# Mutating a nanobody against a carboxymuconolactone decarboxylase-like protein

The target is a bacterial carboxymuconolactone decarboxylase-like domain-containing protein.

Target sequence: MTVWKQEPIAEYKEFIRAFPELSERFSELIGKIMSQPKLDKKHKELIILALLAAQQFESGFKFHVKEAQNWGASREEILEAVSLLLPYGNVSSFLKSIWWLKDLGVI

Starting nanobody, numbered sequentially along the chain: QVQLVESGGGLVRTGGSLRLSCAASGSNRVIYAMKWYRQAPGLQREWIATIRTVGSIDYASSVEGRFTGSRENEETVYLYLNNLEPEDTAVYYCEVKYFAAYEDYWGQGTQVTVSS

In silico complex, binder last:
């Protein structure tokens, strides 16, 4: 059994504590979106981490880098996803993402 | 594939106690909550308790004070049924909810019968 169980990020845990019913519905919505069949889990996770990088959401980005790895994304695939920020995001988001990948030990 | 196994049901007299357990296996996803329901013959399934991985345990008013949920580990929960009455006779079901998952997973149920 591949082990990739990640606890929700601290921000999400506070969401659960404050809004138990709303967070349950939101978690189900995430599940429904992620279960759509045409784009596999790895590529969905690569898109998600790039979106979160563009928003400079560090904890979310780090969580989804690990999720991408759990679905088989290589170091090189993650770097390519992040590189798209250069022309289609911004330089500061790209540089932050490189720093965060170093913090995670990906690079 | 996900499997849920409920156990601990049986026949007890009024005023007796039972411990139900539910164990989930077959997934590498994080469990968000495990929920208990019951269904008496001819009635709709009734929510009993929700045991979340974060936060407090919620109970239906019909069992508050008599039933206590607890979490053994990430994949196993218990439901302690105390001061049982004939009205508690039902098949008790466990449901597991995985974080960021849409599909609901249910066990086959465990029968609880409370005699006079």
């Amino acid at each position: 059994m591949t082990v990739w169980k990640q606890e929700p990020i601290a921000e999400y845990k506070e969401f659960i504590r404050a809004f138990p019913e709303l967070s349950e519905r939101f978690s189900e919505l995430i599940g429904k979106i992620m279960s759509q069949p045409k784009l596999d889990k790895k590529h969905k996770e690569l898109i998600i981490l790039a979106l979160l990088a563009a928003q400079q959401f560090e904890s979310g980005f780090k969580f989804h880098v690990k999720e991408a790895q759990n679905w088989g994304a290589s170091r090189e695939e993650i770097l390519e996803a992040v590189s798209l920020l250069l022309p289609y995001g911004n330089v500061s988001s790209f540089l932050k993402s490189i720093w965060w990948l170093k913090d995670l030990g990906v690079i | 594939q996900v499997q849920l196994v409920e156990s601990g049901g049986g026949l007890v007299r009024t005023g007796g106690s039972l411990r139900l357990s539910c164990a989930a296996s077959g997934s590498n996803r994080v469990i968000y909550a495990m929920k208990w329901y019951r269904q008496a013959p001819g009635l709709q399934r009734e929510w009993i308790a929700t045991i979340r991985t974060v936060g407090s345990i919620d109970y239906a008013s019909s069992v508050e004070g008599r039933f206590t949920g607890s979490r053994e580990n990430e994949e196993t929960v218990y439901l302690y049924l105390n001061n049982l009455e004939p009205e508690d006779t039902a098949v008790y079901y466990c449901e597991v909810k995985y974080f960021a998952a849409y599909e609901d997973y249910w066990g086959q149920g465990t029968q609880v019968t409370v005699s006079s």

All structures and binding effects here are computed predictions that only experiments could confirm.

## Trial 1: A101F/Y102D

In the binder's CDR3 loop, Ala101 grazes target Ser27, Glu28 and Gly31, while Tyr102 rests against target Glu28, Gly31 and Lys32. If A101F/Y102D is tested, it is expected to come out level with the starting design, which stays in place.

Phe101 makes no closer contact than alanine. Asp102 trades the target Glu28 contact for a hydrogen bond to target Ser35, and binder Arg52 loses its salt bridge to target Glu21. Gains and losses may simply cancel.

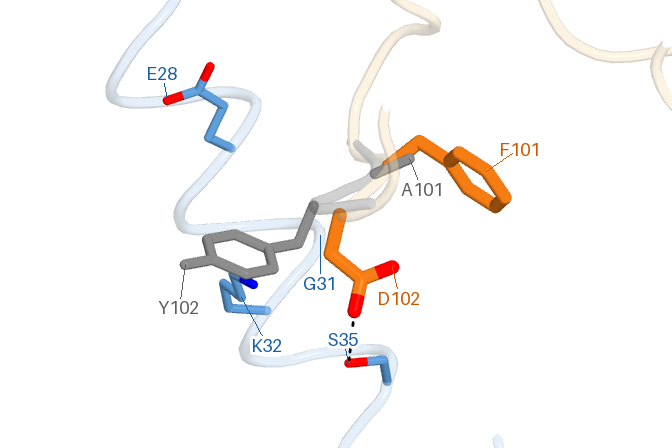
A101F/Y102D near target Glu28, Gly31, Lys32 and Ser35, with old side chains gray, new ones orange and target residues blue. Only one of the repeated predictions is pictured each time, with dashes for its possible hydrogen bonds; the text follows the consensus of the predictions, so the two can differ.

## Trial 2: N28M/V54T

Asn28 in CDR1 brushes target Trp4 and Lys5, and Val54 in CDR2 sits against target Lys13 and Ile16. According to the structural model, N28M/V54T sharply decreases binding to the target.

No reliable complex emerges. Threonine puts a hydroxyl where valine offers a methyl group, which may suit that greasy contact poorly, though Met28 could also be responsible.

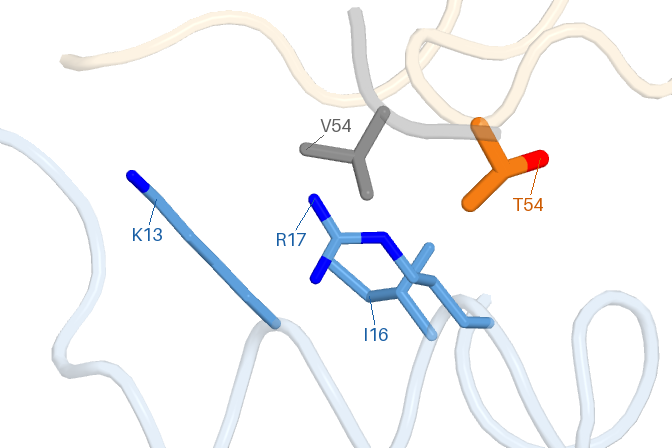
V54T beside target Lys13, Ile16 and Arg17.

## Trial 3: N28E/A100R

The binder's lightly engaged Asn28 changes along with Ala100, which touches target Ile30 and hydrogen-bonds through its backbone to target Ser27. Introducing N28E/A100R is predicted to raise binding, making this the best design so far.

Arg100 keeps both contacts and adds salt bridges to target Glu45 and Glu67. Binder Glu28 settles against target Val3, while binder Glu74 loses its salt bridge to target Lys5. A long, positive side chain reaching two acids is the likeliest explanation, although the mutations arrive together.

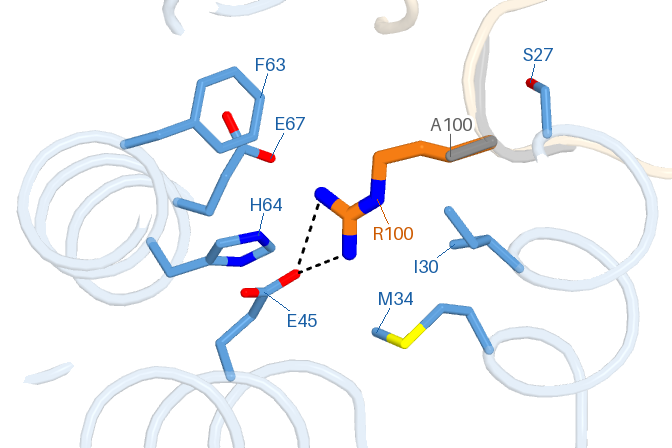
A100R among target Ser27, Ile30, Glu45, Phe63 and Glu67.

## Trial 4: S27Y/R29W

Binder Ser27 makes a backbone hydrogen bond to target Lys5, which binder Arg29 only skims. Predicted binding under S27Y/R29W is severely impaired.

The nanobody cannot be placed with confidence. Two bulky rings may disturb CDR1, and removing a positive charge may be unhelpful near the target's acidic residues.

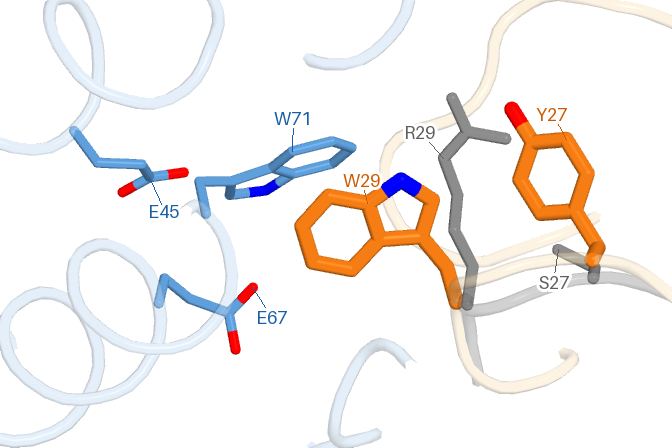
S27Y/R29W with target Glu45, Glu67 and Trp71.

## Trial 5: S27W/R52Y

Binder Ser27, the backbone partner of target Lys5, now changes with binder Arg52, which leans on target Pro20. The S27W/R52Y variant is predicted to show weaker binding than the best design so far.

Tyr52 preserves the proline contact, but Trp27 loses the hydrogen bond and merely grazes the lysine. The large ring may shift the CDR1 backbone, though losing the charge of Arg52 could matter too.

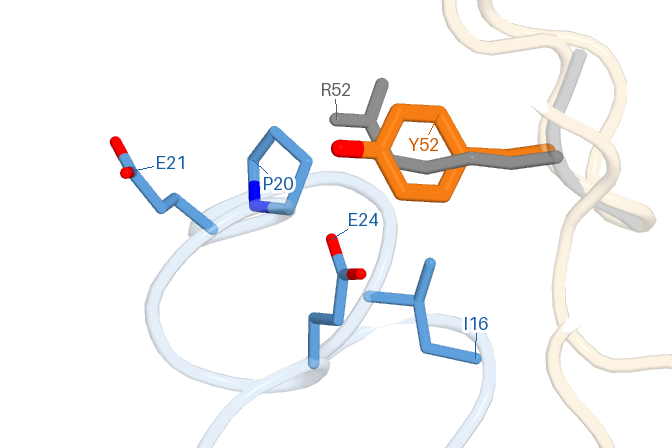
R52Y beside target Ile16, Pro20, Glu21 and Glu24.

## Trial 6: E28P/R100L

Binder Glu28 lies against target Val3, and binder Arg100 pairs with target Glu45 and Glu67. With E28P/R100L, the binder is computed to bind far more weakly than the best design so far.

There is no trustworthy pose to inspect. Leucine cannot form arginine's salt bridges, and proline restricts the CDR1 backbone, so either could contribute.

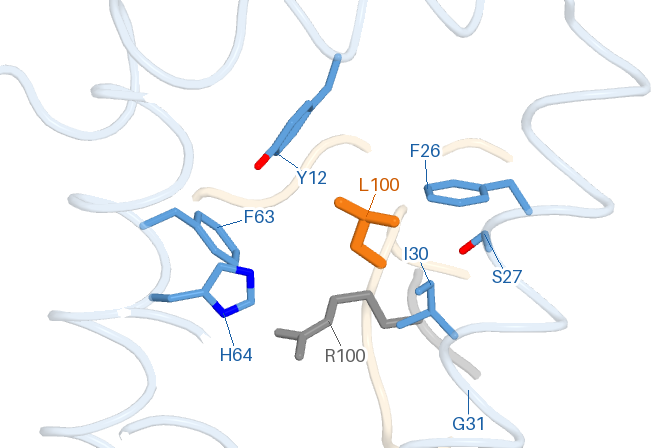
R100L among target Tyr12, Ser27, Ile30 and Phe63.

## Trial 7: V30G/K97N

Binder Val30 nestles against target Lys5, Gln6 and Glu7. Binder Lys97 forms a salt bridge with target Glu28, despite sitting near the like charge of target Arg25. If V30G/K97N is tested, it is expected to come out far behind the best design so far.

The binding geometry is left uncertain. Glycine removes a packing side chain and asparagine removes a charge, plausibly loosening two parts of the interface at once.

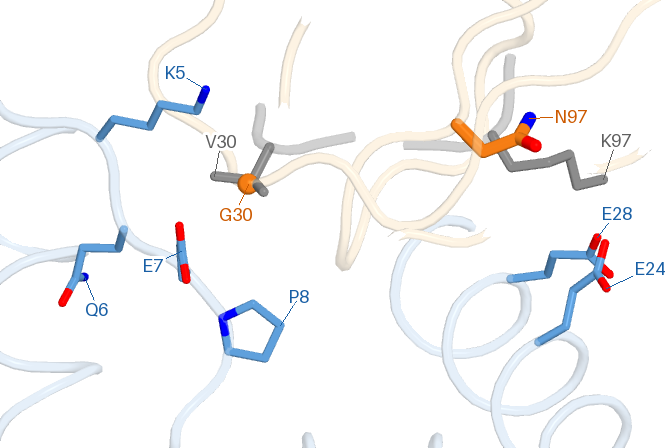
V30G/K97N with target Lys5, Gln6, Glu7, Glu24 and Glu28.

## Trial 8: S56T/R100G

Binder Ser56 has no lasting target contact, whereas binder Arg100 engages target Ser27, Ile30, Glu45 and Glu67. According to the structural model, S56T/R100G decreases binding.

Thr56 remains unengaged. Gly100 keeps the backbone hydrogen bond to target Ser27 but loses the isoleucine contact and both salt bridges. This suggests that the arginine side chain matters, although an indirect effect of Thr56 remains possible.

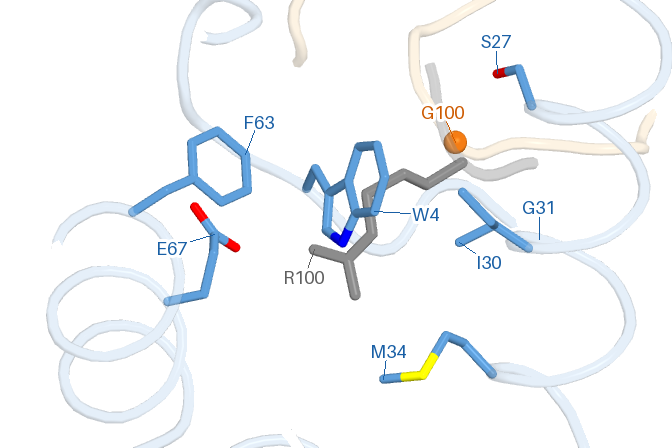
R100G near target Ser27, Ile30, Phe63 and Glu67.

## Trial 9: E28N/Y32L

Binder Glu28, next to target Val3, reverts to asparagine. Binder Tyr32 lies across target Ile16, Ser23, Glu24 and Ser27, hydrogen-bonding to that Ser23 and to the backbone of target Pro20 and Glu24. Introducing E28N/Y32L is expected to raise binding, and both mutations carry forward.

Leu32 only brushes target Pro8, Ile16 and Ser27, and Asn28 skims target Thr2 through Lys5. Binder Glu74 regains its salt bridge to target Lys5, which may help. Still, the contacts do not readily explain a gain after losing tyrosine's hydrogen bonds.

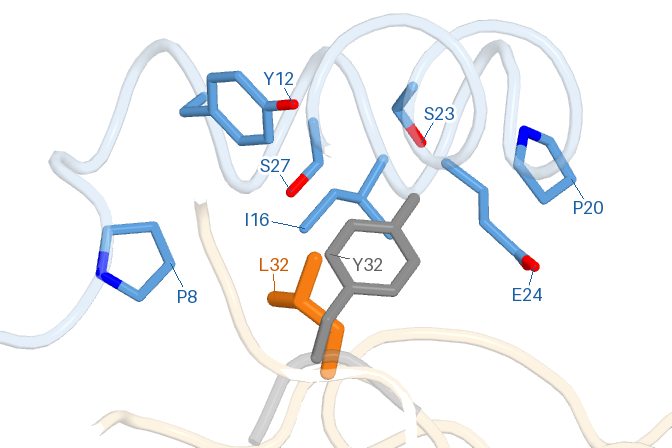
Y32L among target Pro8, Ile16, Pro20, Ser23, Glu24 and Ser27.

## Trial 10: R29Y/R100A

Binder Arg29 lightly touches target Lys5. Binder Arg100 now contacts target Phe63 as well as its earlier partners. Modelled binding under R29Y/R100A is greatly impaired.

No dependable arrangement is found. Alanine cannot reach or pair with target Glu45 and Glu67, but the starting design docks with Ala100, so Tyr29 or the changed surroundings probably contribute as well.

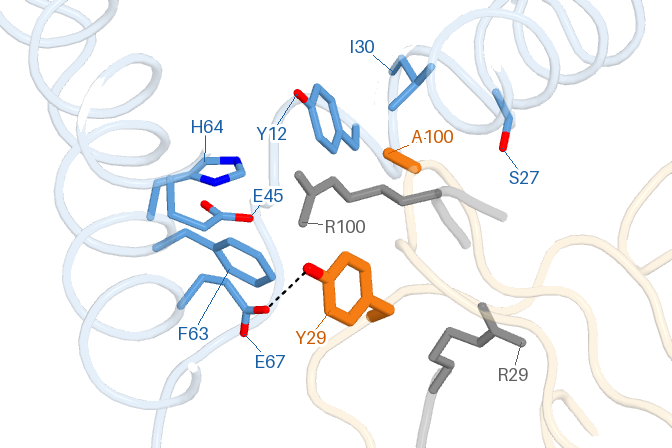
R29Y/R100A with target Ile30, Glu45, Phe63 and Glu67.

## Trial 11: V54W/Y102S

Binder Val54 contacts target Lys13, Ile16 and Arg17, while binder Tyr102 covers target Glu28, Gly31 and Lys32. The V54W/Y102S variant is predicted to show stronger binding, and it becomes the best design so far.

Trp54 keeps target Lys13 and Ile16, gives up Arg17 and extends to Glu7 and Pro8, as binder Val30 lets go of that Glu7. Ser102 still meets target Gly31 and Lys32. The broad indole ring probably helps by spanning a target helix and loop, though serine's share cannot be separated.

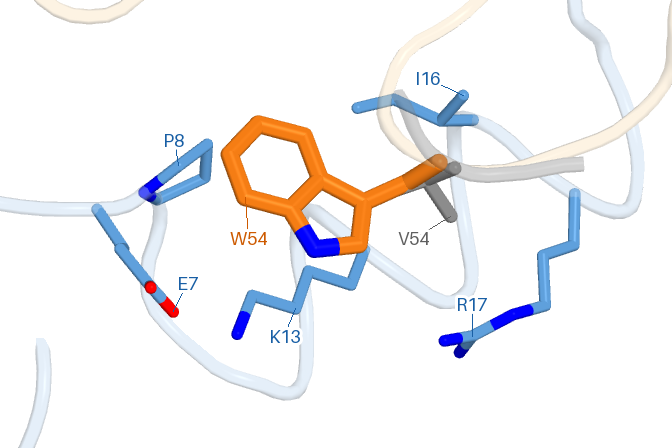
V54W beside target Glu7, Pro8, Lys13, Ile16 and Arg17.

## Trial 12: N28G/S102R

Binder Asn28 now rests on target Val3, and binder Ser102 on target Gly31 and Lys32. With N28G/S102R, the binder is predicted to bind more weakly than the best design so far.

Gly28 loses the valine contact and just grazes target Lys5. Arg102 adds target Ser35 but brings a positive charge toward target Lys32. Lost packing, a floppier loop or repulsion could each outweigh the added contact.

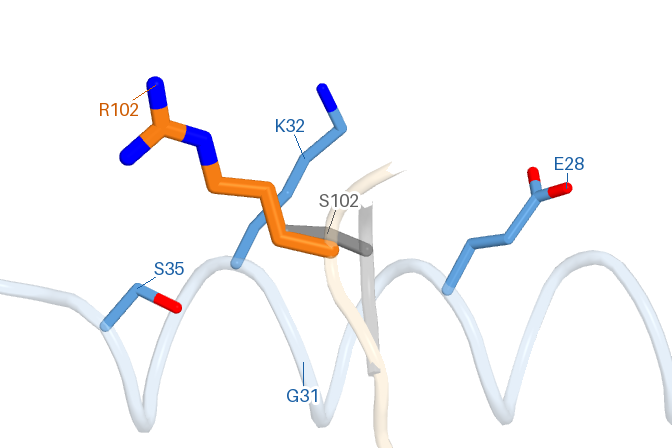
S102R near target Glu28, Gly31, Lys32 and Ser35.

## Trial 13: K97Y/S102Q

Binder Lys97 holds its salt bridge to target Glu28, and binder Ser102 touches target Gly31 and Lys32. If K97Y/S102Q is tested, it is expected to finish far behind the best design so far.

Tyr97 lies against the glutamate but cannot complement its charge. Gln102 leaves target Gly31 and hydrogen-bonds to target Ser35. The missing salt bridge is the leading suspect, consistent with the result for V30G/K97N.

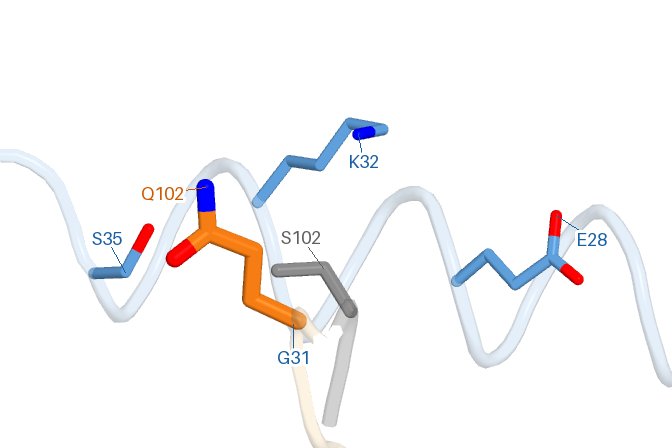
S102Q beside target Glu28, Gly31, Lys32 and Ser35.

## Trial 14: R29D/V30S

Binder Arg29 has glancing contacts with target Lys5, Glu67 and Trp71, and binder Val30 sits on target Lys5 and Gln6. According to the structural model, R29D/V30S greatly decreases binding.

Asp29 grazes target Lys5, and Ser30 hydrogen-bonds to the backbone of target Gln6. Binder Arg100 loses its bonds to target Ser27 and Glu45, while binder Phe99 picks up a backbone bond to that serine and binder Lys97 gains a salt bridge to target Glu24. An acid near target Glu67, together with lost valine packing, may shift the whole interface.

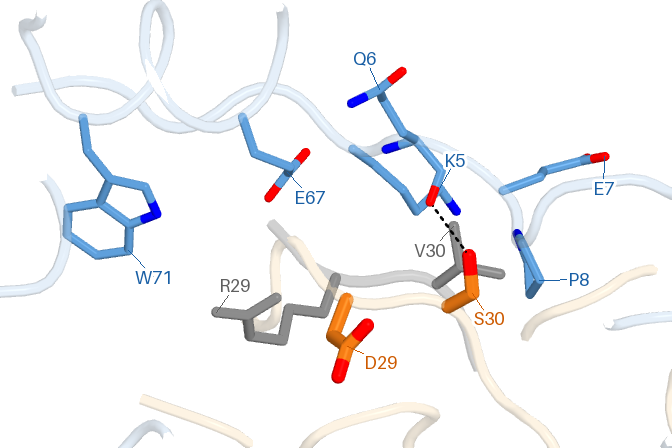
R29D/V30S with target Lys5, Gln6, Glu67 and Trp71.

## Trial 15: R100T/S102N

Binder Arg100 runs past target Ile30 and Phe63 to Glu45 and Glu67, while binder Ser102 meets target Gly31 and Lys32. Introducing R100T/S102N is expected to lower binding.

Thr100 retains target Ile30 and the backbone bond to target Ser27, but loses the phenylalanine contact and the salt bridges. Asn102 adds contact with target Ser35, apparently too little to compensate.

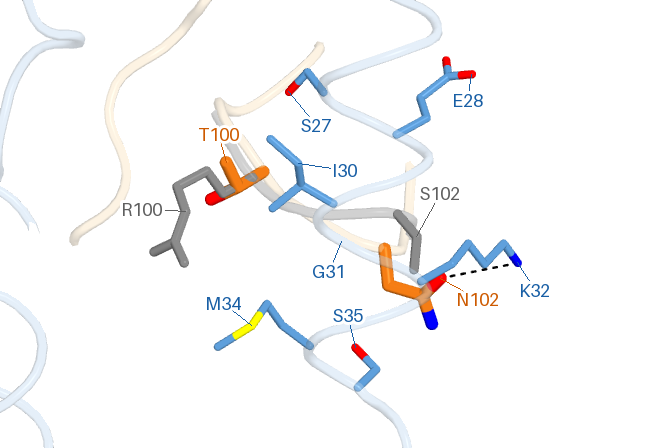
R100T/S102N near target Ser27, Ile30, Gly31, Lys32 and Ser35.

## Trial 16: R52V/A101Y

Binder Arg52 rests against target Pro20, and binder Ala101 skims target Ser27, Glu28 and Gly31. Computed binding under R52V/A101Y is impaired.

Val52 only brushes target Ile16 and Pro20, and Tyr101 adds just a light touch on target Trp71. Binder Leu32 gains packing with target Ile16 and Glu24, and binder Trp54 gains a backbone hydrogen bond to target Arg17. These mixed changes leave the cause unclear, though valine may be too short to cover the proline.

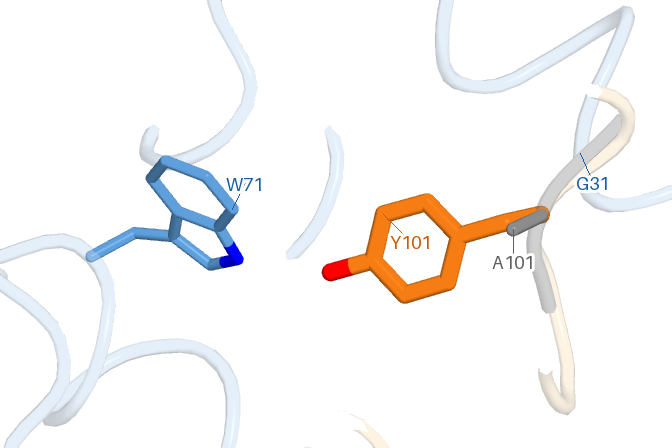
A101Y with target Gly31 and Trp71.

## Trial 17: W54T/R100A

Binder Trp54 spans target Glu7, Pro8, Lys13 and Ile16, and binder Arg100 bridges to target Glu45 and Glu67. The W54T/R100A variant is expected to show much weaker binding than the best design so far.

No convincing complex is predicted. Shrinking both side chains probably removes support from CDR2 and CDR3 together.

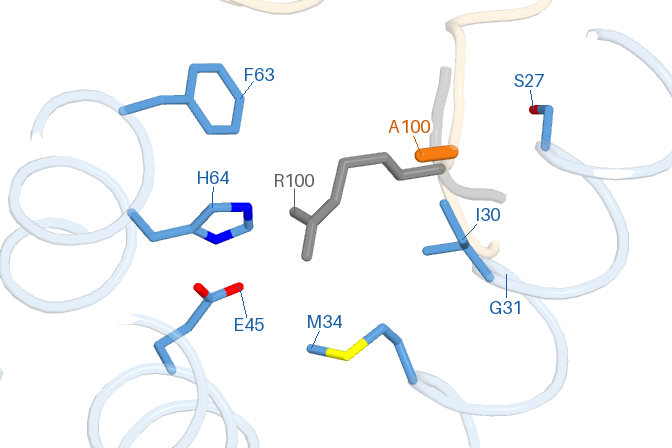
R100A among target Ser27, Ile30, Glu45 and Phe63.

## What this target wants from a binder

The overall best design comes from trial 11 and carries Y32L/V54W/A100R/Y102S. It is predicted to bind far better than the starting nanobody, with moderate confidence in the modelled interface.

Final sequence: QVQLVESGGGLVRTGGSLRLSCAASGSNRVILAMKWYRQAPGLQREWIATIRTWGSIDYASSVEGRFTGSRENEETVYLYLNNLEPEDTAVYYCEVKYFRASEDYWGQGTQVTVSS

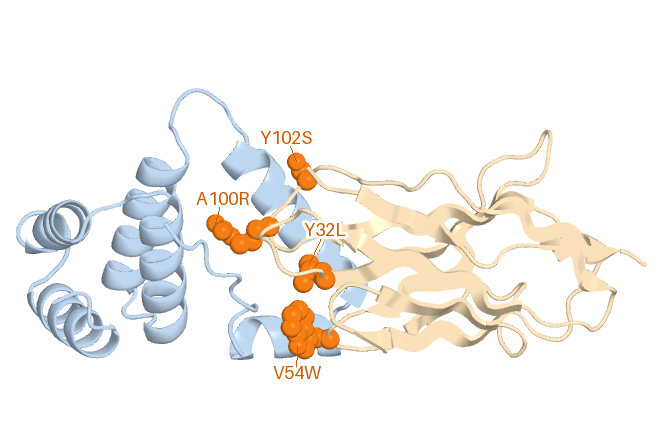
The whole final complex, with the target pale blue, the binder pale orange and side chains that differ from the start as orange spheres.

The predictions favor positive charges that reach the target's acids. Binder Arg100 pairs with target Glu45 and Glu67 while lying against Ile30 and Phe63, and binder Lys97 pairs with target Glu28. Every variant that replaces either fares worse. Binder Lys35 also pairs with target Glu24, and framework Glu74 and Glu75 with target Lys5, though these positions go untested.

They also favor nonpolar packing around the target's N-terminal loop and adjoining helix: a broad aromatic at binder position 54 and valine at 30. The unmutated binder Phe99 adds contact with target Pro8, Tyr12 and Phe63, and binder Arg52 covers target Pro20. Leucine at binder position 32 and small residues at 101 and 102 appear sufficient.

The predictions argue against bulky rings at binder positions 27 and 29, an acid at 29, glycine at 28 or 30, and uncharged residues at 97 or 100. Reaching target Ser35 from position 102 brings no evident benefit. Because the mutations come in pairs, each of these preferences remains an inference.